# Nanobody recognition of an LprI-like protein from Thioclava

The target was the lysozyme inhibitor LprI-like N-terminal domain-containing protein from Thioclava.

Target sequence, possibly a single domain: MRWLMLALLPLTAAYPAAAQDLSVDPDTVHACLKDATGVLPDCIGDAAKACQSQPGGETTPGISACLQGEAQVWDDLLNAQYKGARARMLAQGGTDLADQLLEAQRAWIAFRDADCGLTYAVWGAGSIRTVMASDCYLHKTAQRALELRDLGNME

Starting nanobody, numbered sequentially rather than by an antibody scheme: QVQLVESGGGMVQPGGSLRLSCAASGFTGDILAQSWVRRAPGKGPEWVSTIPIHDDSTSYADSVKGRFTISRDNAKNTLYLQMNSLKPEDTALYYCATVYFEGGRLLVHWGQGTQVTVSS

Predicted complex (target, then binder):
Amino acid sequence: MRWLMLALLPLTAAYPAAAQDLSVDPDTVHACLKDATGVLPDCIGDAAKACQSQPGGETTPGISACLQGEAQVWDDLLNAQYKGARARMLAQGGTDLADQLLEAQRAWIAFRDADCGLTYAVWGAGSIRTVMASDCYLHKTAQRALELRDLGNME
Amino acid sequence: QVQLVESGGGMVQPGGSLRLSCAASGFTGDILAQSWVRRAPGKGPEWVSTIPIHDDSTSYADSVKGRFTISRDNAKNTLYLQMNSLKPEDTALYYCATVYFEGGRLLVHWGQGTQVTVSS
């Protein structure tokens, strides 16, 4: 799962000290994963929005830090959901089905990184491009975590 | 209904100046930043400048640095682009764009554009 943890590293460079004091509540994200019906719930972004209400959270570096903070919690949940989904695929269809999940996950990671990298490049210069890319990573990672939660799960 | 209305385009000689305006209305969510983007004839869009609403980190494309200045009048909710020392290569349709949150979603809204023509 090492590739899932690397997705946020390019977006964390050189933020002001005030933006570094911003934090997200992981319980907000955990509740979204637990309670949401579907893979595009409105609760994606709620922890970042609450983080943005703190001092410095309304600036572009602060917005980026808040989005990256929630994206990190979703990335941790994605890794946990992948492990659960792989176990369900093994039980359902053995290594053949589990290997197909691995291939799908690798392709998804490559797509997320490329697509959010394109978003970063399109916005030219300045702090806004980090906001746009961080939002891209947040929403793609959250949606994938929810897809994996639902994959082969009757509950 | 969100609206972005650009104005101030027109015809000007090389070395001249123009000031573009973009009046924003109908945004119910928080605006994060506004940008100018231009499209020259037969070319794709080119980012020109961005001004964030809540900090001083304005930014410019290298091709316009020192000649163009982005600013806002927050009371009028109006974005400006002061264009000085205009060159024929600045001829383009100029769009304003607004980056904002609505319902927790990060969205971009585009204006219809205003034409700038720099020729002798």

Every structure and outcome here reflects a computer prediction of the interface, not a laboratory measurement.

## The CDR2 edge and CDR3

The first variant changed the binder's serine 59 to tryptophan, glycine 104 to threonine and leucine 106 to arginine. Predicted binding was far weaker, so the starting design remained the parent, the best design so far. In the parent, Ser59 hydrogen-bonded to the backbone of target Ala125, and Leu106 lay against target Met132 and Asp135. The variant could not be placed reliably, leaving the cause uncertain.

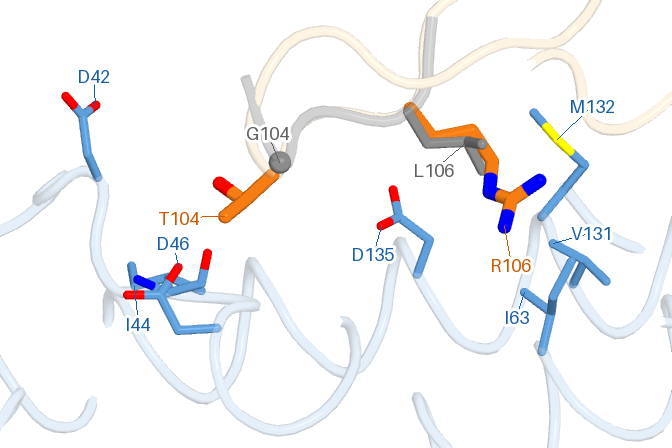
Leucine 106 to arginine and glycine 104 to threonine, overlaid on the parent's pose, with old side chains gray, new ones orange, and target residues including Asp46, Met132 and Asp135 blue. Each close-up shows one of several predicted models, with close polar atoms joined by dashes; the description keeps to bonds found in a majority of the models.

Changing phenylalanine 101 to leucine in CDR3 was computed to be unfavorable. The ring had rested on target Gln52 and Ile63, whereas leucine only grazed Gln52. Both side chains are hydrophobic, so the ring's reach or flat face probably mattered.

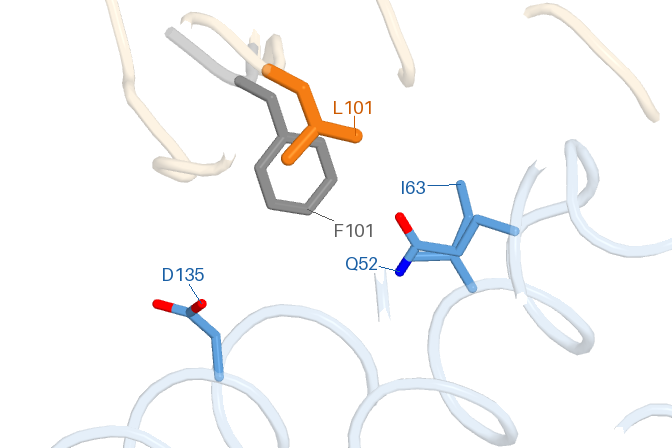
Phenylalanine 101 to leucine, with target Gln52, Ile63 and Asp135.

## Around target Ile63, Trp123 and Ile128

With leucine 32 changed to isoleucine in CDR1, predicted affinity rose, and this variant became the parent. Both isomers sat against target Ile63, so the contacts did not explain the gain. Isoleucine branches closer to the backbone and may have suited the loop's shape.

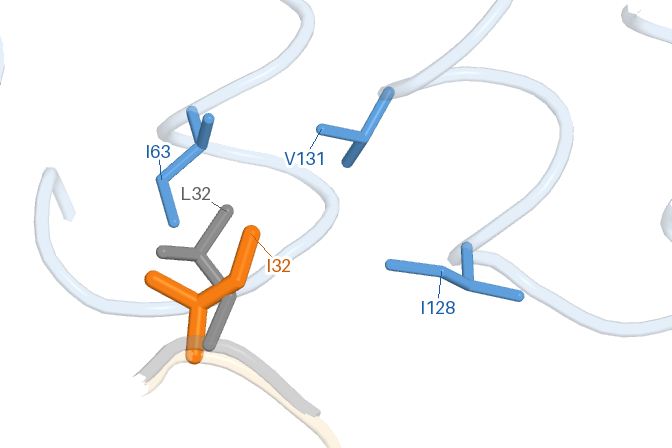
Leucine 32 to isoleucine, with target Ile63, Ile128 and Val131.

Valine 99 to proline, in CDR3, was expected to help and was carried forward. Proline kept valine's contacts with target Trp123 and Ile128 and also reached Met132. In CDR1, Asp30 gained a salt bridge to target Lys49, and Ile32 met target Ile128. Proline restricts the backbone, which may have adjusted how both loops sat.

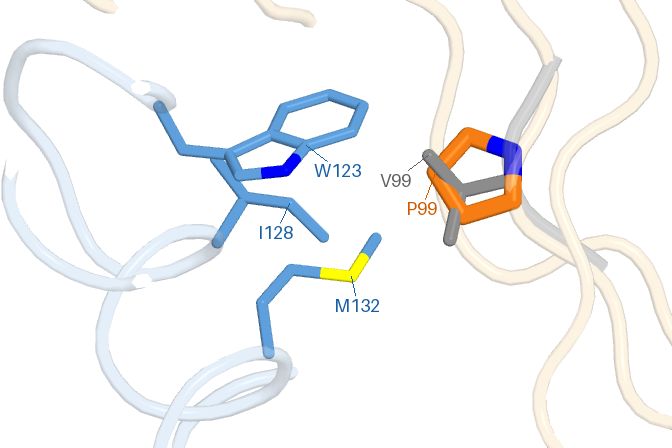
Valine 99 to proline, beside target Trp123, Ile128 and Met132.

The next variant combined isoleucine 32 to leucine, histidine 54 to asparagine and phenylalanine 101 to tryptophan. Predicted affinity fell sharply. Residue 32 traded target Ile63 for Val131, and residue 54 loosened from target Glu58. Tryptophan kept target Ile63 but lost Gln52 and Leu67, and the binder's Asp30 salt bridge disappeared. The larger ring may have fitted poorly, though its effect was not isolated.

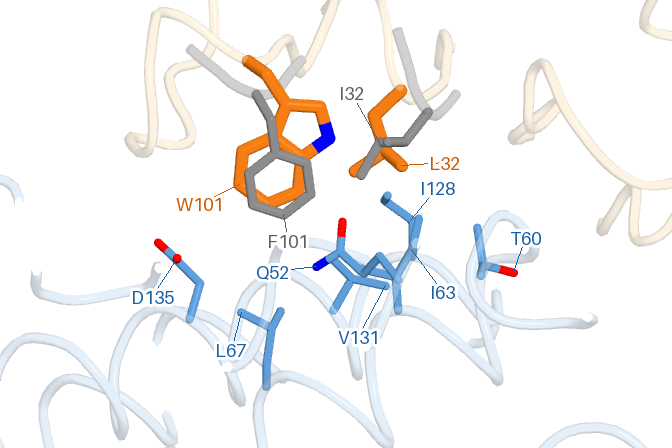
Phenylalanine 101 to tryptophan and isoleucine 32 to leucine, with target Gln52, Ile63, Leu67, Ile128 and Val131.

When proline 99 was changed to glutamine, predicted binding was weaker. Glutamine still met target Trp123 and Ile128 but missed Met132, and the salt bridge to target Lys49 was lost. New packing by binder Leu106 and Trp110 evidently did not compensate. A flexible polar chain may be a poor match for this nonpolar patch.

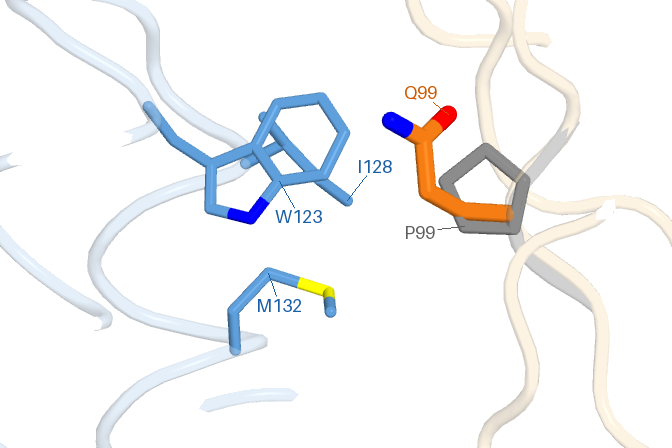
Proline 99 to glutamine, with target Trp123, Ile128 and Met132.

## Small side chains and the interface rim

Three CDR3 changes came together: alanine 97 to phenylalanine, glycine 103 to glutamate and arginine 105 to histidine. The set was computed to be strongly unfavorable. Binder Phe97 settled on target Trp123, while framework Trp47 lost that same partner. Binder Glu103 found no lasting contact, and His105 lacked arginine's hydrogen bond to target His139. Contacts with target Lys49 and Gln52 also went, suggesting a broad disturbance.

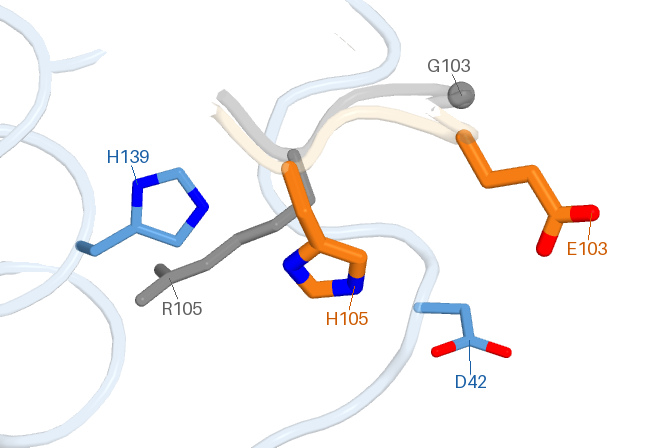
Arginine 105 to histidine and glycine 103 to glutamate, with target Asp42 and His139.

Serine 35 to glycine, serine 57 to glycine and phenylalanine 101 to leucine were together expected to hurt. The serines had touched the target only lightly. Leucine held target Ile63 but gave up Gln52 and Leu67, and the binder's Asp30 salt bridge broke. This agreed with the earlier single change at 101, although the glycines' flexibility may have contributed.

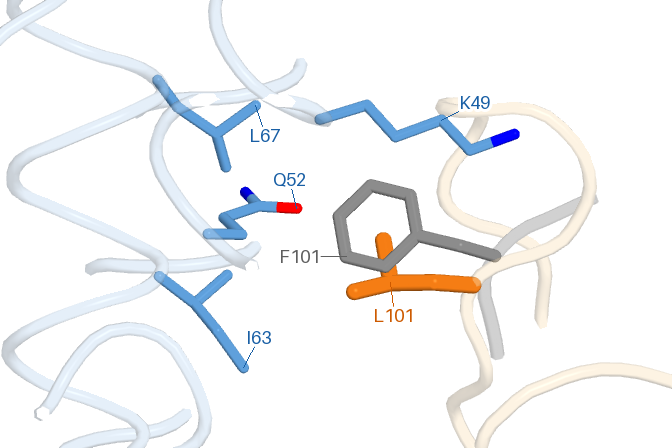
Phenylalanine 101 to leucine, among target Lys49, Gln52, Ile63 and Leu67.

Another variant changed alanine 33 to glycine, serine 57 to lysine and glycine 103 to leucine. Predicted binding was much weaker. Removing alanine's methyl group left residue 33 only brushing target Ile128, and the larger side chains at 57 and 103 replaced faint contacts with none that persisted. Lost packing on Ile128 was one plausible cause.

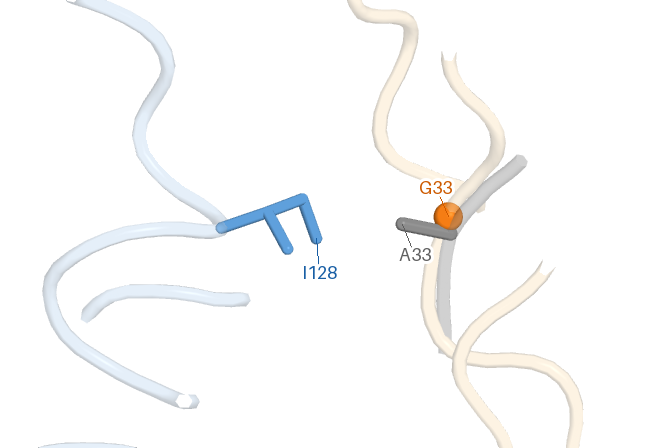
Alanine 33 to glycine, beside target Ile128.

Histidine 54 to asparagine, proline 99 to valine and glycine 104 to serine were tried together. Predicted affinity rose, and all three passed into the new parent. Where glycine had only skimmed the surface, Ser104 lay against target Gly45 and Asp46 and hydrogen-bonded to Asp46, a natural partner for a small hydroxyl group. Binder Asn54 kept the contact with target Glu58, Val99 gave up target Met132, and Phe101 exchanged target Leu67 for Lys49. Serine offered the likeliest explanation, but no variant tested it alone.

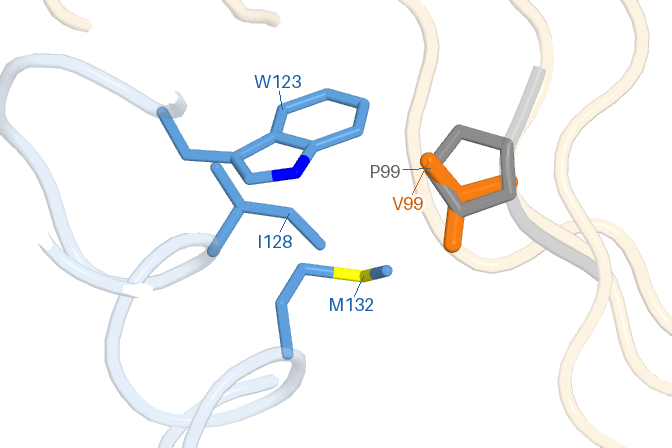
Proline 99 to valine, with target Trp123, Ile128 and Met132.

## The target surface from Lys49 to Ile63

Aspartate 55 to leucine, in CDR2, was computed to be unfavorable. Aspartate had leaned on target Thr59 and hydrogen-bonded to the backbone and side chain of Thr60. Leucine's side chain cannot form such bonds and made no stable contact. Binder Asp56 took over the backbone bond, but Ser57 lost its bond to target Ser127, so the polar network was only partly restored.

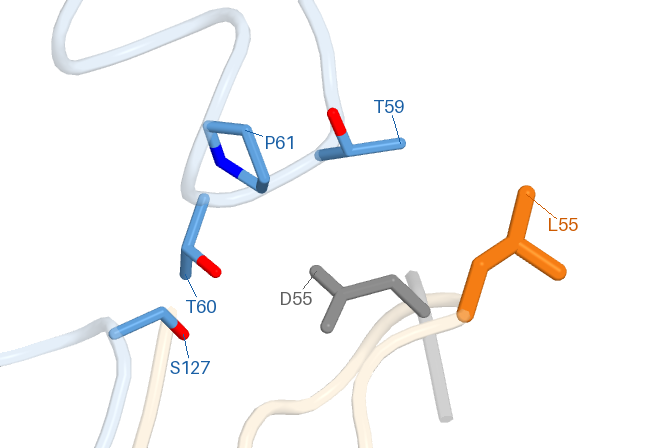
Aspartate 55 to leucine, with target Thr59, Thr60, Pro61 and Ser127.

On changing phenylalanine 101 to alanine, predicted affinity fell steeply. The ring had spanned target Lys49, Gln52 and Ile63, while the methyl group scarcely reached Lys49. Binder Ser104 and Leu106 also lost their packing against target Asp46 and Met132, respectively, suggesting that the ring helped position its CDR3 neighbors.

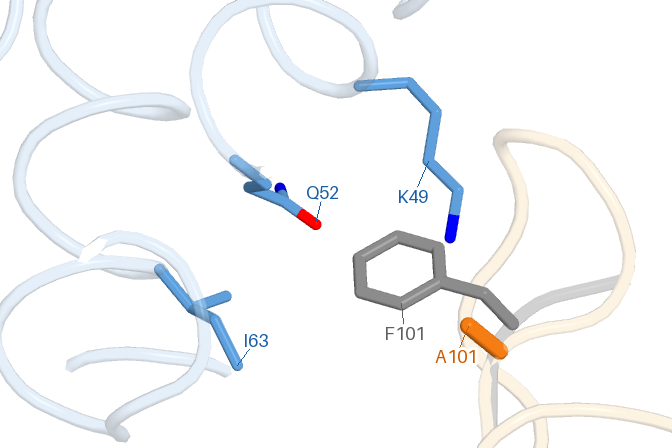
Phenylalanine 101 to alanine, with target Lys49, Gln52 and Ile63.

A CDR2 variant changed proline 52 to glutamate, asparagine 54 to serine and aspartate 56 to glycine. Predicted binding was weaker. Proline had simply rested on target Thr60, whereas glutamate hydrogen-bonded to Thr60, Ser127 and the backbone of Ile128. However, binder Asp55 lost its hold on target Thr59 and Thr60, and Ser54 only grazed target Glu58. Residue 56 had no regular partner in either form. The new bonds apparently did not repay what was lost.

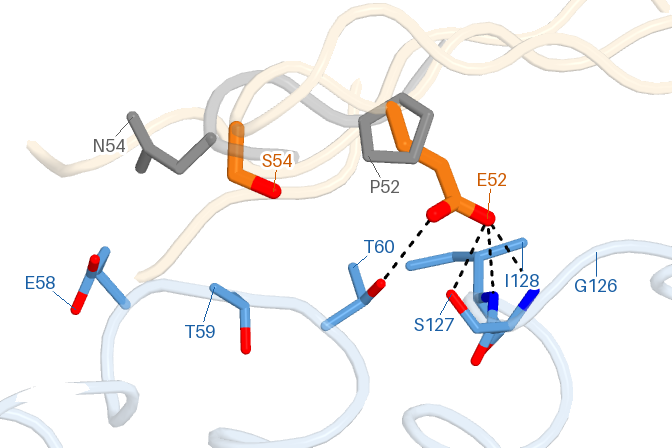
Proline 52 to glutamate and asparagine 54 to serine, with target Glu58, Thr59, Thr60, Ser127 and Ile128.

## CDR3 positions 104 to 108 and the other loops

Valine 108 to tyrosine was expected to hurt. Tyrosine retained valine's contact with target Trp123 and added Met132, while binder Ile32 gained target Ile128. These contacts did not account for the result, a reminder that touching more of the target need not improve a design.

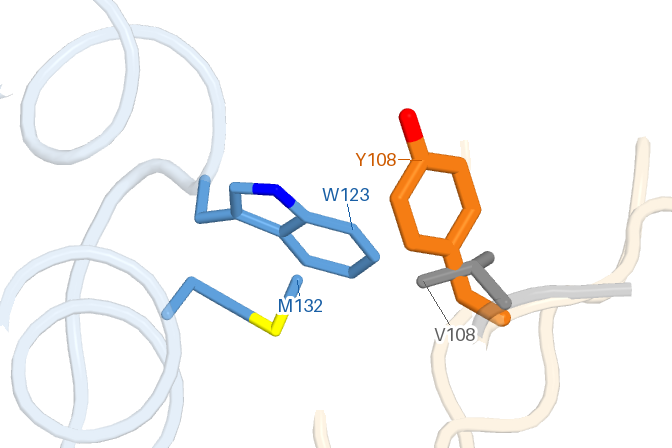
Valine 108 to tyrosine, beside target Trp123 and Met132.

The combination of aspartate 30 to serine, proline 52 to glutamine and serine 104 to threonine was computed to be highly unfavorable. Uncharged Ser30 could not keep the salt bridge to target Lys49. Gln52 hydrogen-bonded to target Thr60, but binder Asp55 lost its bond to that residue's backbone. Thr104 bonded to the backbone of target Ile44 in place of Asp46. As with glutamate, a long polar residue at 52 may have competed with Asp55.

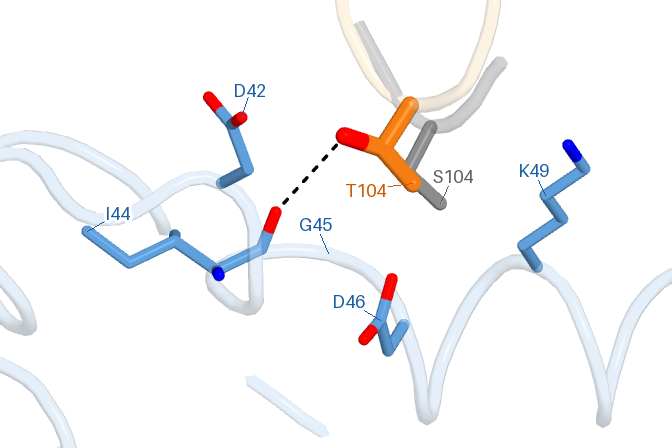
Serine 104 to threonine, with target Ile44, Gly45, Asp46 and Lys49.

With asparagine 54 to leucine, aspartate 55 to tyrosine and leucine 106 to tyrosine, predicted binding was far weaker. Tyr106 kept target Met132 and Asp135, added Ile63, Leu67 and Val131, and hydrogen-bonded to Gln52. Binder Leu54 and Tyr55 still met target Glu58 and Thr59, but the hydrogen bonds to target Thr60 and Ser127 and the salt bridge to Lys49 vanished. Those losses may have outweighed both the added packing and a new salt bridge from binder Arg105 to target Asp135.

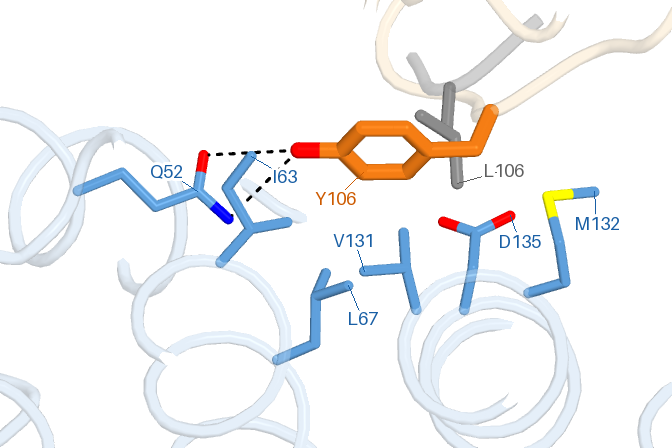
Leucine 106 to tyrosine, among target Gln52, Ile63, Leu67, Val131, Met132 and Asp135.

Changing leucine 106 to asparagine made predicted affinity fall greatly. Leucine had lain against target Met132 and Asp135, and no dependable bound arrangement emerged for the variant. Because asparagine is similar in size but polar, leucine's hydrocarbon surface was probably important.

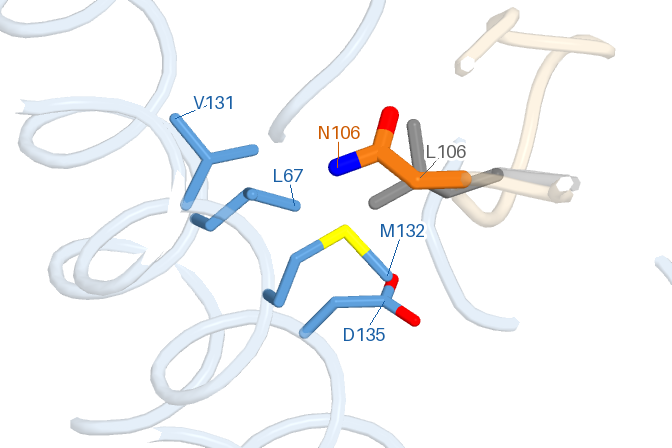
Leucine 106 to asparagine, overlaid on the parent's pose, with target Leu67, Val131, Met132 and Asp135.

## The whole interface

The best design was the variant that introduced Asn54 and Ser104 and restored Val99. It differed from the start by leucine 32 to isoleucine, histidine 54 to asparagine and glycine 104 to serine. Its predicted binding was far stronger than the start's, with moderate confidence in the modelled interface.

Final sequence: QVQLVESGGGMVQPGGSLRLSCAASGFTGDIIAQSWVRRAPGKGPEWVSTIPINDDSTSYADSVKGRFTISRDNAKNTLYLQMNSLKPEDTALYYCATVYFEGSRLLVHWGQGTQVTVSS

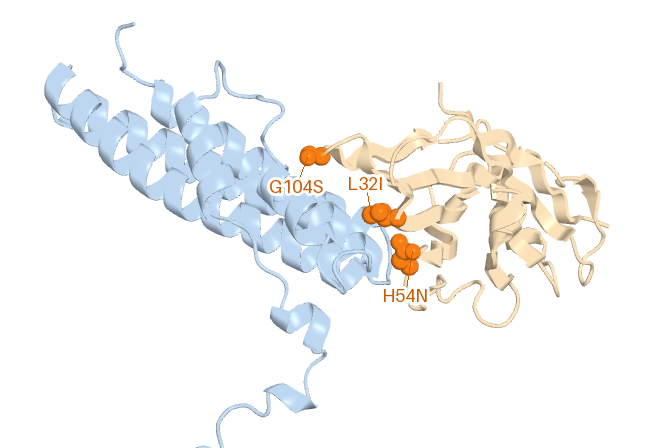
The final complex, with the target pale blue, the binder pale orange and side chains that differ from the start as orange spheres.

The predictions favored a binder that covered the target's nonpolar surface with well-fitted hydrophobic side chains. The clearest preferences were phenylalanine at 101, against target Gln52 and Ile63, and leucine at 106, against target Met132. Isoleucine was preferred to leucine at 32, and valine to tyrosine at 108. Binder Ala33, Trp47, Thr50 and residue 99 completed the packing around target Trp123 and Ile128. At 99, proline outranked valine and glutamine in direct comparisons, although the best design carried valine.

Around this packing, the predictions favored short polar side chains, most clearly Asp55 bonded to target Thr60. The pairings of Ser104 with target Asp46, Asp30 with target Lys49 and Ser57 with target Ser127 had less direct support. The changes to avoid were a smaller residue at 101, a polar one at 106 and a hydrophobic one at 55. Long polar residues at 52 and bulky additions at the rim were also disfavored, though they were tried only in combinations.